Substitutions in an antibody Fv against an Aurantiacibacter xanthus porin family protein

The surface covered by the binder was a patch of strands and adjoining loops on a porin family protein from Aurantiacibacter xanthus. It was rich in alanine, proline and serine, with a few larger side chains among them. All structures and binding effects described here were predicted by computation, and none is an experimental result.

Target sequence: MATPASAGSVVAEANGARSEGVWGGEVGGGYQIGGYGFALRPMVGTLIYRGDDDRYRMETFSNGQSRCRDLTSGAFASDRKCDDTSFKLYGKLEASFTLPASIEIGAGGRYDGGKVRPYGLVSYPLAPALRVHGNVGEEYLALGVRASF

Starting Fv: VH: EVQLQESGPSLVKPSQTLSLTCSVTGDSIGRDGWSWIRKFPGNKLEYMGYILFFDFTAYHPSLKSRISITRDTSKNQHYLQLSSVTTEDTATYYCANVNFDYWGEGTLVTVSA VL: DIVLTQSPATLSVTPGDSVSLSCRASQSVGSHLHWYQQKSHESPRLLIKYVSVLESGIPSRFSGSGSGTDFTLSINSVETEDFGMYFCQQDLLLAITFGGGTKLEIK

Computed backbone of the complex, before any changes:
């Protein structure tokens, strides 16, 4: 007697991304719940980026040198203040449909404490247990891989 | 046209390490992933593991303590090592790419005293 | 591990018959299900990838269908060169697995 086999799978992602004007890397994980064809995929993760807050920004001048600027005062600041590695948590909820030839299309919403940002997604197999995927949306672009466990 | 050929000893004694080479012609191995599969007497296929670019490897859990897959892109070859073999490791060994589009001809390895 | 159960174990047919081979997965594999043929003394040959996509060079009499946990390989009007072993295989998870096979033989 076979048991029901419709349980979901654990997923992990790693992406290069631009989110809210900031380039960085995304690392996250979640769970895929779905009947064949249609899927829901709640995920959580973190964006990892070099810290540009509203105050400090690395500027590159025409001679090729870079200096950290305090945007509040207009003065130069210690380069250390521009070099911080920052982390920002995100949540995603994706809904997708798998077409023939294992092409996946769908949509999702991303939240990191500000507005919920909608995006479209596509994915395609890259290797066993590994899919390449791309996300394109409002203030959010990502390209990377998703692994299944 | 991509072609794969397995080579190595056809007879290995128990407790030794089985070492096989897969030689690839017609494409560079650096652009794809490469697998080892074996077929036991009785037609049962077993996936053993793969290696991808950047030398990422993944192995079947039942073999993880005994298996090593490596590659040499300058020779366009990838390799299987299986340690501590027993007579139950007697099988025909195949190399293939990770999507299984291309298979080698297979090589029979017999493990016996 | 995801177990793939193929049935029947042996299927005896006359050339010209149409047949269906079954593969059932112990849990959903999505679209990550592939079909292989292996004739005596030959290496396996990929027939169908991702449930229903014929590999280049495979005759159109082969087709694949199914979803979730239940998959079917169909051969319309079996030819003499089609006799041999047929395997399903999943690669949704890193622990890649094959089915036990179905032998297609002449009646």
């Amino acid at each position: 007697m076979a048991t029901p086999a419709s349980a979901g799978s654990v997923v992990a992602e790693a992406n290069g991304a631009r989110s809210e004007g900031v380039w960085g890397g995304e690392v996250g994980g979640g769970y895929q719940i779905g009947g064949y064809g249609f899927a829901l995929r709640p995920m959580v993760g973190t964006l990892i980026y070099r810290g540009d807050d509203d105050r400090y920004r690395m500027e590159t001048f025409s001679n090729g040198q870079s200096r950290c600027r305090d945007l509040t005062s207009g003065a130069f600041a210690s380069d250390r203040k521009c070099d911080d590695t920052s982390f920002k948590l995100y949540g995603k909820l994706e809904a997708s449909f798998t077409l023939p030839a294992s092409i996946e299309i769908g949509a999702g919403g991303r939240y990191d404490g500000g507005k919920v940002r909608p995006y479209g997604l596509v994915s395609y197999p890259l290797a066993p247990a590994l899919r390449v995927h791309g996300n394109v949306g409002e203030e959010y672009l990502a390209l990377g891989v998703r692994a299944s466990f | 046209e991509v072609q794969l050929q397995e080579s190595g000893p056809s007879l290995v004694k128990p407790s030794q390490t089985l070492s096989l080479t897969c030689s690839v012609t017609g494409d560079s191995i650096g652009r794809d992933g490469w697998s080892w599969i074996r077929k036991f007497p009785g037609n049962k296929l077993e996936y053993m593991g793969y290696i991808l670019f950047f030398d990422f490897t993944a192995y079947h859990p039942s073999l993880k303590s005994r298996i090593s897959i490596t590659r040499d892109t300058s020779k366009n070859q990838h390799y299987l090592q299986l340690s501590s073999v027993t007579t139950e490791d007697t099988a025909t060994y195949y190399c293939a790419n990770v999507n299984f589009d291309y298979w080698g001809e297979g090589t029979l390895v017999t493990v016996s005293a | 591990d995801i177990v793939l159960t193929q049935s029947p174990a042996t299927l005896s047919v006359t050339p010209g018959d149409s047949v269906s081979l079954s593969c059932r997965a112990s849990q959903s594999v999505g679209s990550h299900l592939h079909w292989y043929q292996q004739k005596s003394h030959e290496s396996p040959r990929l027939l169908i990838k991702y449930v229903s996509v014929l590999e280049s060079g495979i005759p159109s009499r082969f087709s694949g269908s199914g979803s979730g946990t239940d998959f079917t390989l169909s051969i319309n009007s079996v030819e003499t060169e089609d006799f041999g072993m047929y395997f399903c295989q999943q690669d949704l998870l890193l622990a890649i697995t094959f089915g036990g096979g179905t032998k297609l033989e002449i009646k």

Binder residues carry H: for the heavy chain or L: for the light chain, and target residues have no prefix. Numbering is sequential along each chain. At the start, both chains met the target loop around P128, while the light chain also reached Y36, S102, R131 and the terminal S148 and F149. Each step was compared with the parent sequence, the best design up to that point.

The first step was H:L52Y, at a CDR-H2 leucine that packed against A127. The substitution was computed to be strongly unfavorable. No reliable binding pose emerged, so there were no new contacts to inspect. A longer, rigid aromatic side chain may not have fitted where leucine lay against the small alanine.

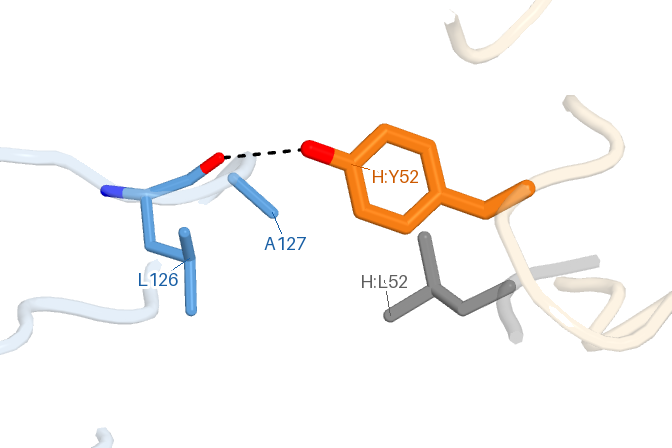
H:L52Y beside L126 and A127, with the old side chain in gray, the new one in orange and target residues in blue. These views use one predicted model apiece and draw its polar contacts as dashes; the text goes by what most predictions agree on, which may be fewer bonds.

Step 2 combined L:Y50R + L:L93D. The CDR-L2 tyrosine rested on A101, S102 and P125, and the CDR-L3 leucine on S148 and F149. This pair was computed to be highly unfavorable, and the Fv could not be placed with confidence. Both substitutions put a charge where an uncharged side chain had packed, but their effects could not be separated.

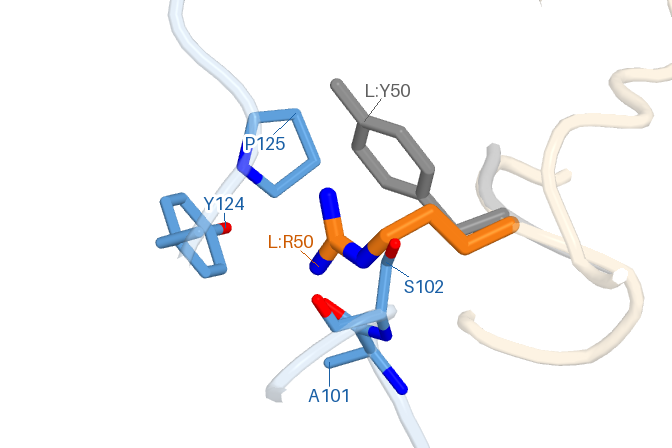
L:Y50R laid onto the parent's pose, near A101, S102, Y124 and P125.

Step 3, L:S28A + L:G30D, changed two CDR-L1 residues that had no consistent contact with the target. The result was computed to be favorable, and both entered the parent sequence. L:A28 only grazed A7, G34 and G35, whereas L:D30 packed against G35 and hydrogen-bonded to the backbone of Y36. Glycine-rich loops leave their backbone accessible, which probably suited aspartate, although neither substitution was tested alone.

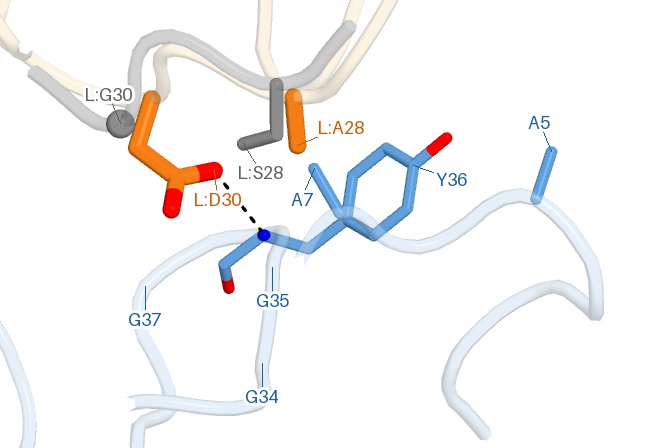
L:S28A + L:G30D with A5, A7 and the stretch from G34 to G37.

In step 4, L:V53M + L:I96F replaced a CDR-L2 valine touching A101 and a CDR-L3 isoleucine touching P128. Together they were computed to be very unfavorable. The complex had no dependable pose. Both replacements were hydrophobic but larger, so crowding at either site was a plausible cause.

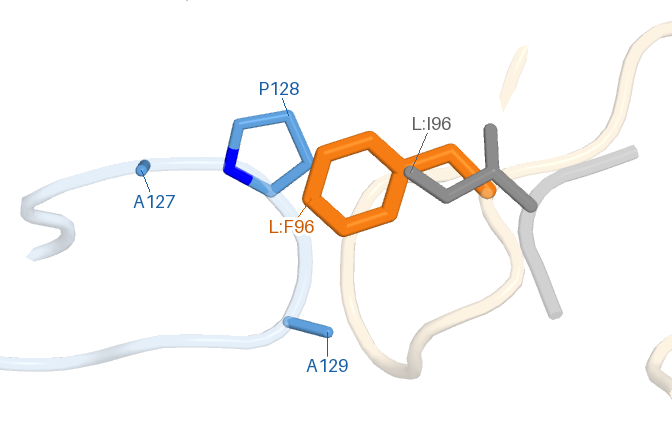
L:I96F superimposed on the parent's pose, beside A127, P128 and A129.

Step 5 was L:A28S + L:L93T, restoring serine where alanine brushed A7, G34 and G35 and replacing the leucine against S148 and F149. The variant was computed to be unfavorable. L:T93 kept both partners, and L:S28 packed against A5 and formed a backbone hydrogen bond with it. However, L:D30 lost its contacts with G35 and Y36. CDR-L1 may have traded a useful attachment for a poorer one, or the shorter threonine may have covered F149 less well.

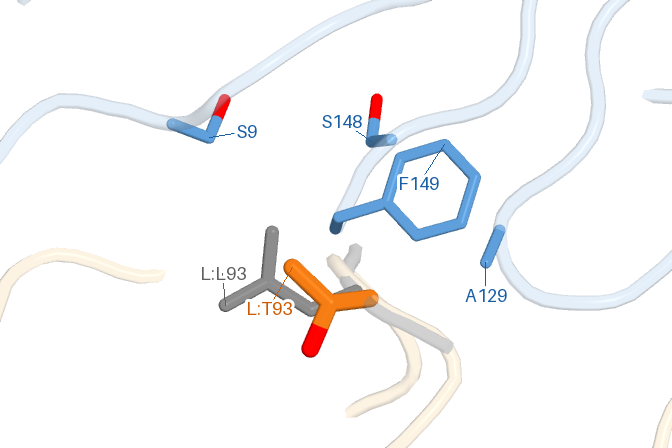
L:L93T near S9, A129, S148 and F149.

Step 6 paired L:D30S + L:Y50R. The aspartate engaged G35 and the Y36 backbone, while the tyrosine lay across A101, S102 and P125. A large unfavorable effect was computed. L:S30 scarcely reached Y36 and G37, L:R50 retained only S102, and L:S31 lost its hydrogen bond to S102. Both variants containing L:R50 had thus fared badly, suggesting that flexible arginine was a poor replacement for a flat ring, though each had a second substitution.

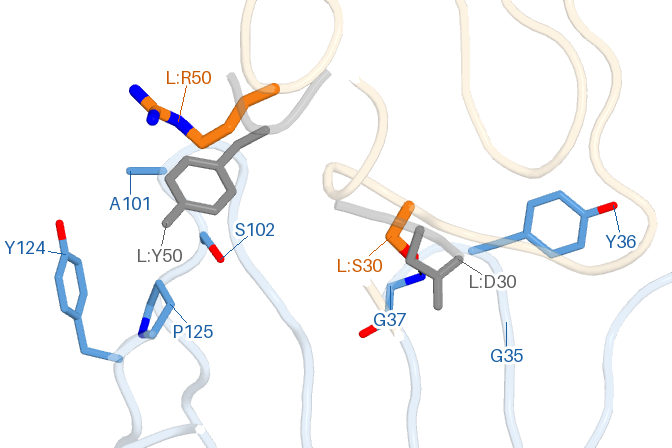
L:D30S + L:Y50R with G35 to G37, A101, S102, Y124 and P125.

Step 7 introduced L:S31N + L:D91Y. The CDR-L1 serine touched and hydrogen-bonded to S102, and the CDR-L3 aspartate packed against P128 while its backbone bonded to that of A129. The combination was computed to be markedly unfavorable. L:Y91 preserved those contacts, and L:N31 packed against T98 and S102 while shifting its hydrogen bonding to the backbone of T98 and L99. These contacts did not readily explain so large a penalty.

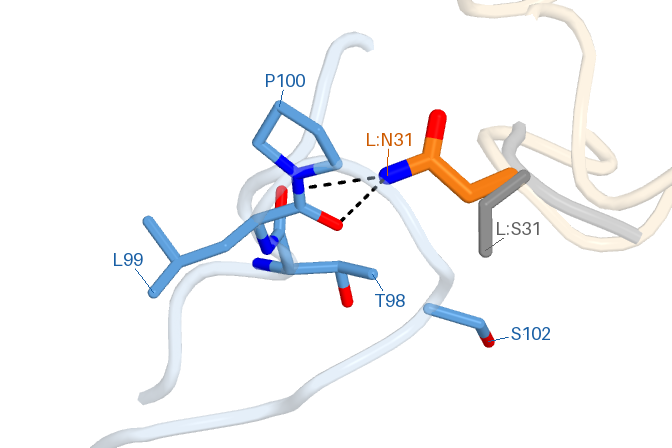
L:S31N beside T98, L99, P100 and S102.

Step 8, H:Y50D, replaced the CDR-H2 tyrosine that packed against A127 and P128 and hydrogen-bonded to the P128 backbone. On its own, it was computed to be strongly unfavorable. No convincing pose remained. Aromatic rings pack well against proline, and a short, charged aspartate probably supplied neither that surface nor a hydrogen-bond donor.

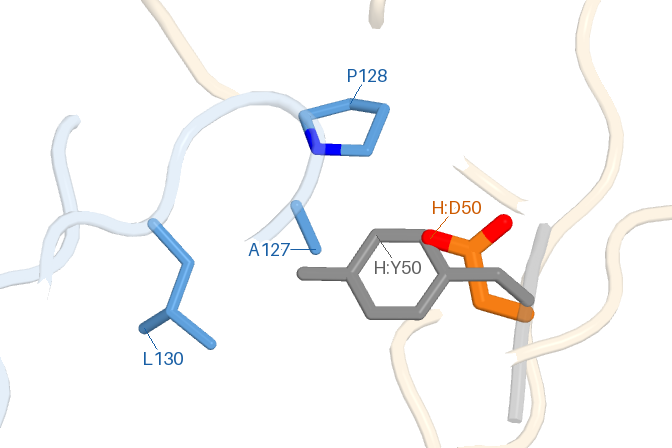
H:Y50D laid onto the parent's pose, with A127, P128 and L130.

Step 9 tested L:S31D at the serine bonded to S102. This single substitution was computed to be favorable and was carried forward. L:D31 packed against T98 and S102 and hydrogen-bonded to both the side chain and backbone of S102. Nearby, L:A28 settled against G35 and Y36, and L:D30 gained a backbone bond with G35 while losing its bond to Y36. L:Y50 lost A101. A carboxylate can accept hydrogen bonds through both oxygens, which likely helped to anchor CDR-L1.

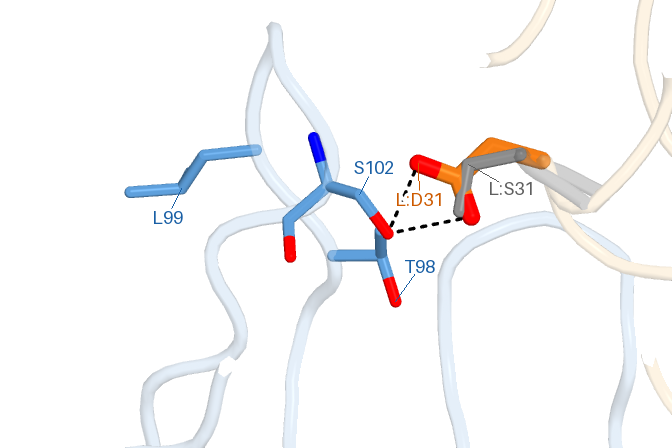
L:S31D next to T98, L99 and S102.

Step 10 changed neighboring CDR-L3 leucines with L:L92Y + L:L93R. The first barely reached A129 and S148, and the second packed against S148 and F149. The pair was computed to be favorable and joined the parent sequence. L:Y92 hydrogen-bonded to Q32, while L:R93 kept the leucine's partners and added S9. Longer side chains with polar ends apparently extended the interface without giving up packing, but the gain could not be assigned to either alone.

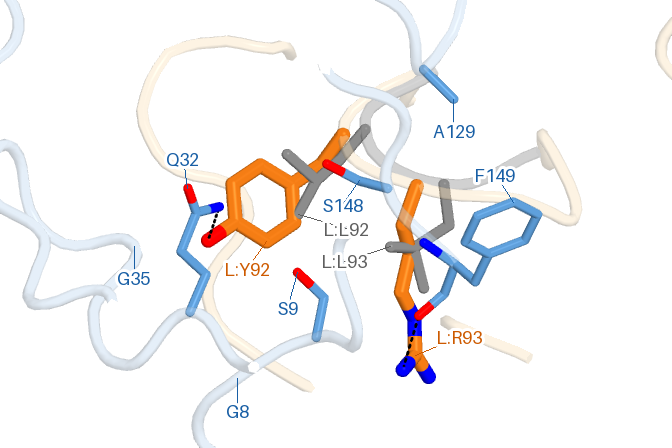
L:L92Y + L:L93R among G8, S9, Q32, G35, A129, S148 and F149.

In step 11, H:V98A + L:D31A shortened the CDR-H3 valine against P128 and the aspartate that touched T98 and bonded to S102. Their joint effect was computed to be unfavorable. H:A98 hardly touched P128, and L:A31 kept only packing against S102. New contacts of L:Y50 with A101 and L:Y92 with G35 apparently did not make up for the thinner packing and missing hydrogen bonds.

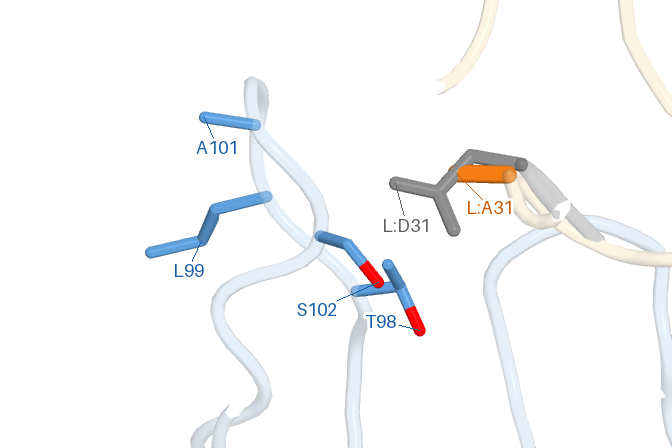
L:D31A with T98, L99, A101 and S102.

Step 12 was L:H32Y + L:Y92N. The CDR-L1 histidine packed against P125 and hydrogen-bonded to R131, and the tyrosine bonded to Q32. The outcome was computed to be very unfavorable. L:Y32 bonded to and packed against R131 but lost P125, while L:N92 lost Q32 and only skimmed A129 and S148. Framework L:S67 gained contact with Y36, yet L:A28 left G35 and Y36, and L:D30 lost its backbone bond with G35. Asparagine was probably too short, and the larger ring at L:32 may have displaced CDR-L1.

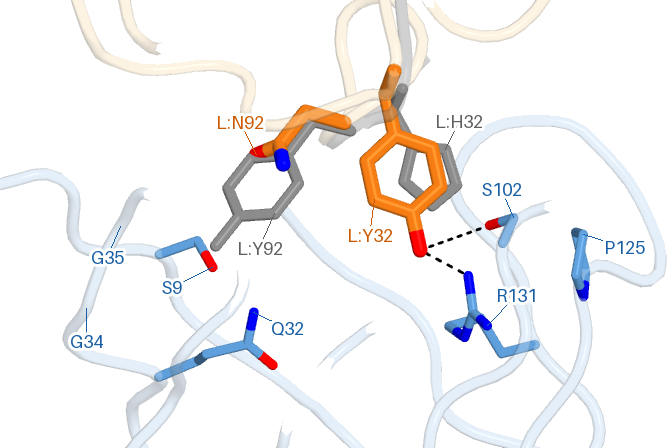
L:H32Y + L:Y92N with S9, Q32, G34, G35, S102, P125 and R131.

Step 13, L:D30E, lengthened an aspartate that by then packed against G35 and T98 and hydrogen-bonded to T98 and the backbone of G35 and G37. It was computed to be essentially neutral, and the parent sequence stayed. Glutamate kept these interactions, added backbone bonds at G35 and Y36, and packed against G37. The site seemed to accept either acid, with the extra contacts perhaps offset by the cost of ordering a more flexible side chain.

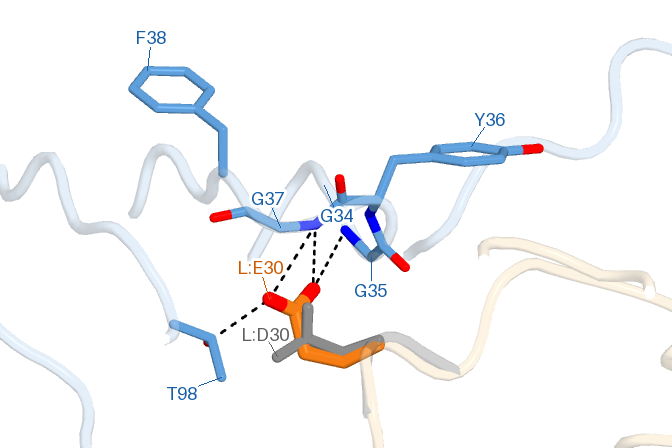
L:D30E near T98 and the stretch from G34 to F38.

Step 14 made H:F53L at a CDR-H2 position with no persistent target contact. No appreciable change was computed, and phenylalanine was retained. Leucine made no lasting contact either, consistent with a position outside the working interface.

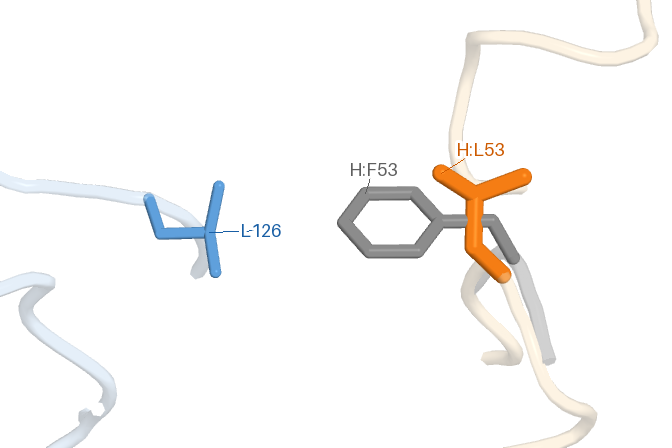
H:F53L with target residue L126.

Step 15 combined H:Y50T + L:Y50L. The heavy-chain tyrosine packed against A127 and P128 and bonded to the P128 backbone, while the light-chain tyrosine rested on S102 and P125. Replacing both was computed to be strongly unfavorable. The prediction yielded no trustworthy pose. Lost ring packing against the prolines was a likely cause, although step 8 had isolated such a replacement only on the heavy chain.

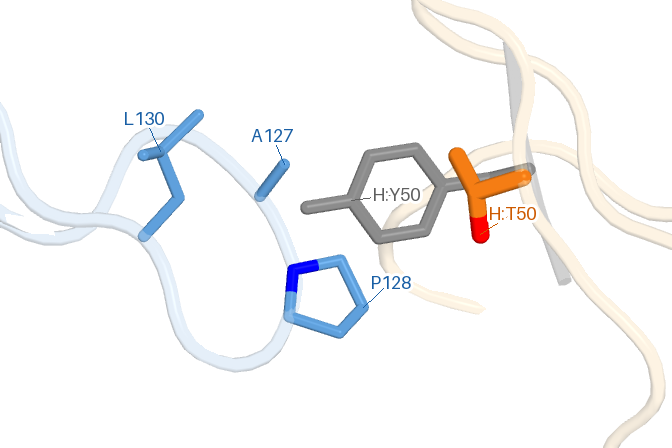
H:Y50T superimposed on the parent's pose, near A127, P128 and L130.

The best design was the one from step 10, carrying L:S28A + L:G30D + L:S31D + L:L92Y + L:L93R. It was computed to be far more favorable than the starting Fv, with a confidently predicted interface.

Final Fv: VH: EVQLQESGPSLVKPSQTLSLTCSVTGDSIGRDGWSWIRKFPGNKLEYMGYILFFDFTAYHPSLKSRISITRDTSKNQHYLQLSSVTTEDTATYYCANVNFDYWGEGTLVTVSA VL: DIVLTQSPATLSVTPGDSVSLSCRASQAVDDHLHWYQQKSHESPRLLIKYVSVLESGIPSRFSGSGSGTDFTLSINSVETEDFGMYFCQQDYRLAITFGGGTKLEIK

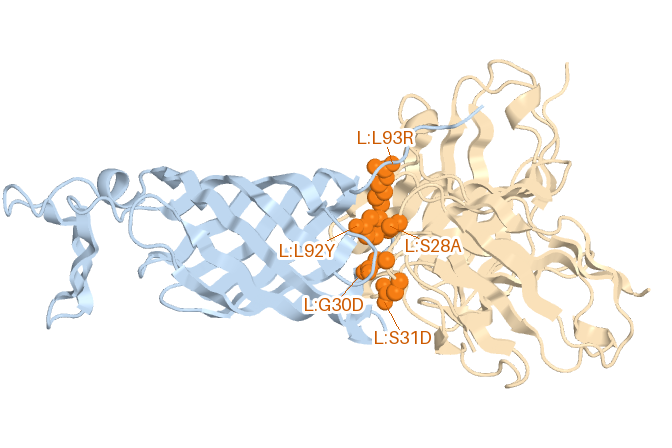
The whole final complex, with the target in pale blue, the binder in pale orange and side chains differing from the start as orange spheres.

The predictions favored close packing around A127 and P128, with tyrosine at H:50, leucine at H:52, and the compact H:V98 and L:I96 alongside L:D91. On the light chain, they favored keeping L:Y50 and L:H32 against P125, with the histidine also bonded to R131. The preferred additions were alanine at L:28, either acid at L:30 for the G35 to G37 loop and T98, and aspartate at L:31 for S102. In CDR-L3, they favored L:Y92 reaching Q32 together with L:R93 lying against S9, S148 and F149. They argued against replacing either position 50 tyrosine, adding bulk around A127 and P128, or shortening side chains that bonded to S102 and Q32. Much of this evidence came from paired substitutions, so the clearest predicted preferences were for H:Y50, H:L52 and L:D31.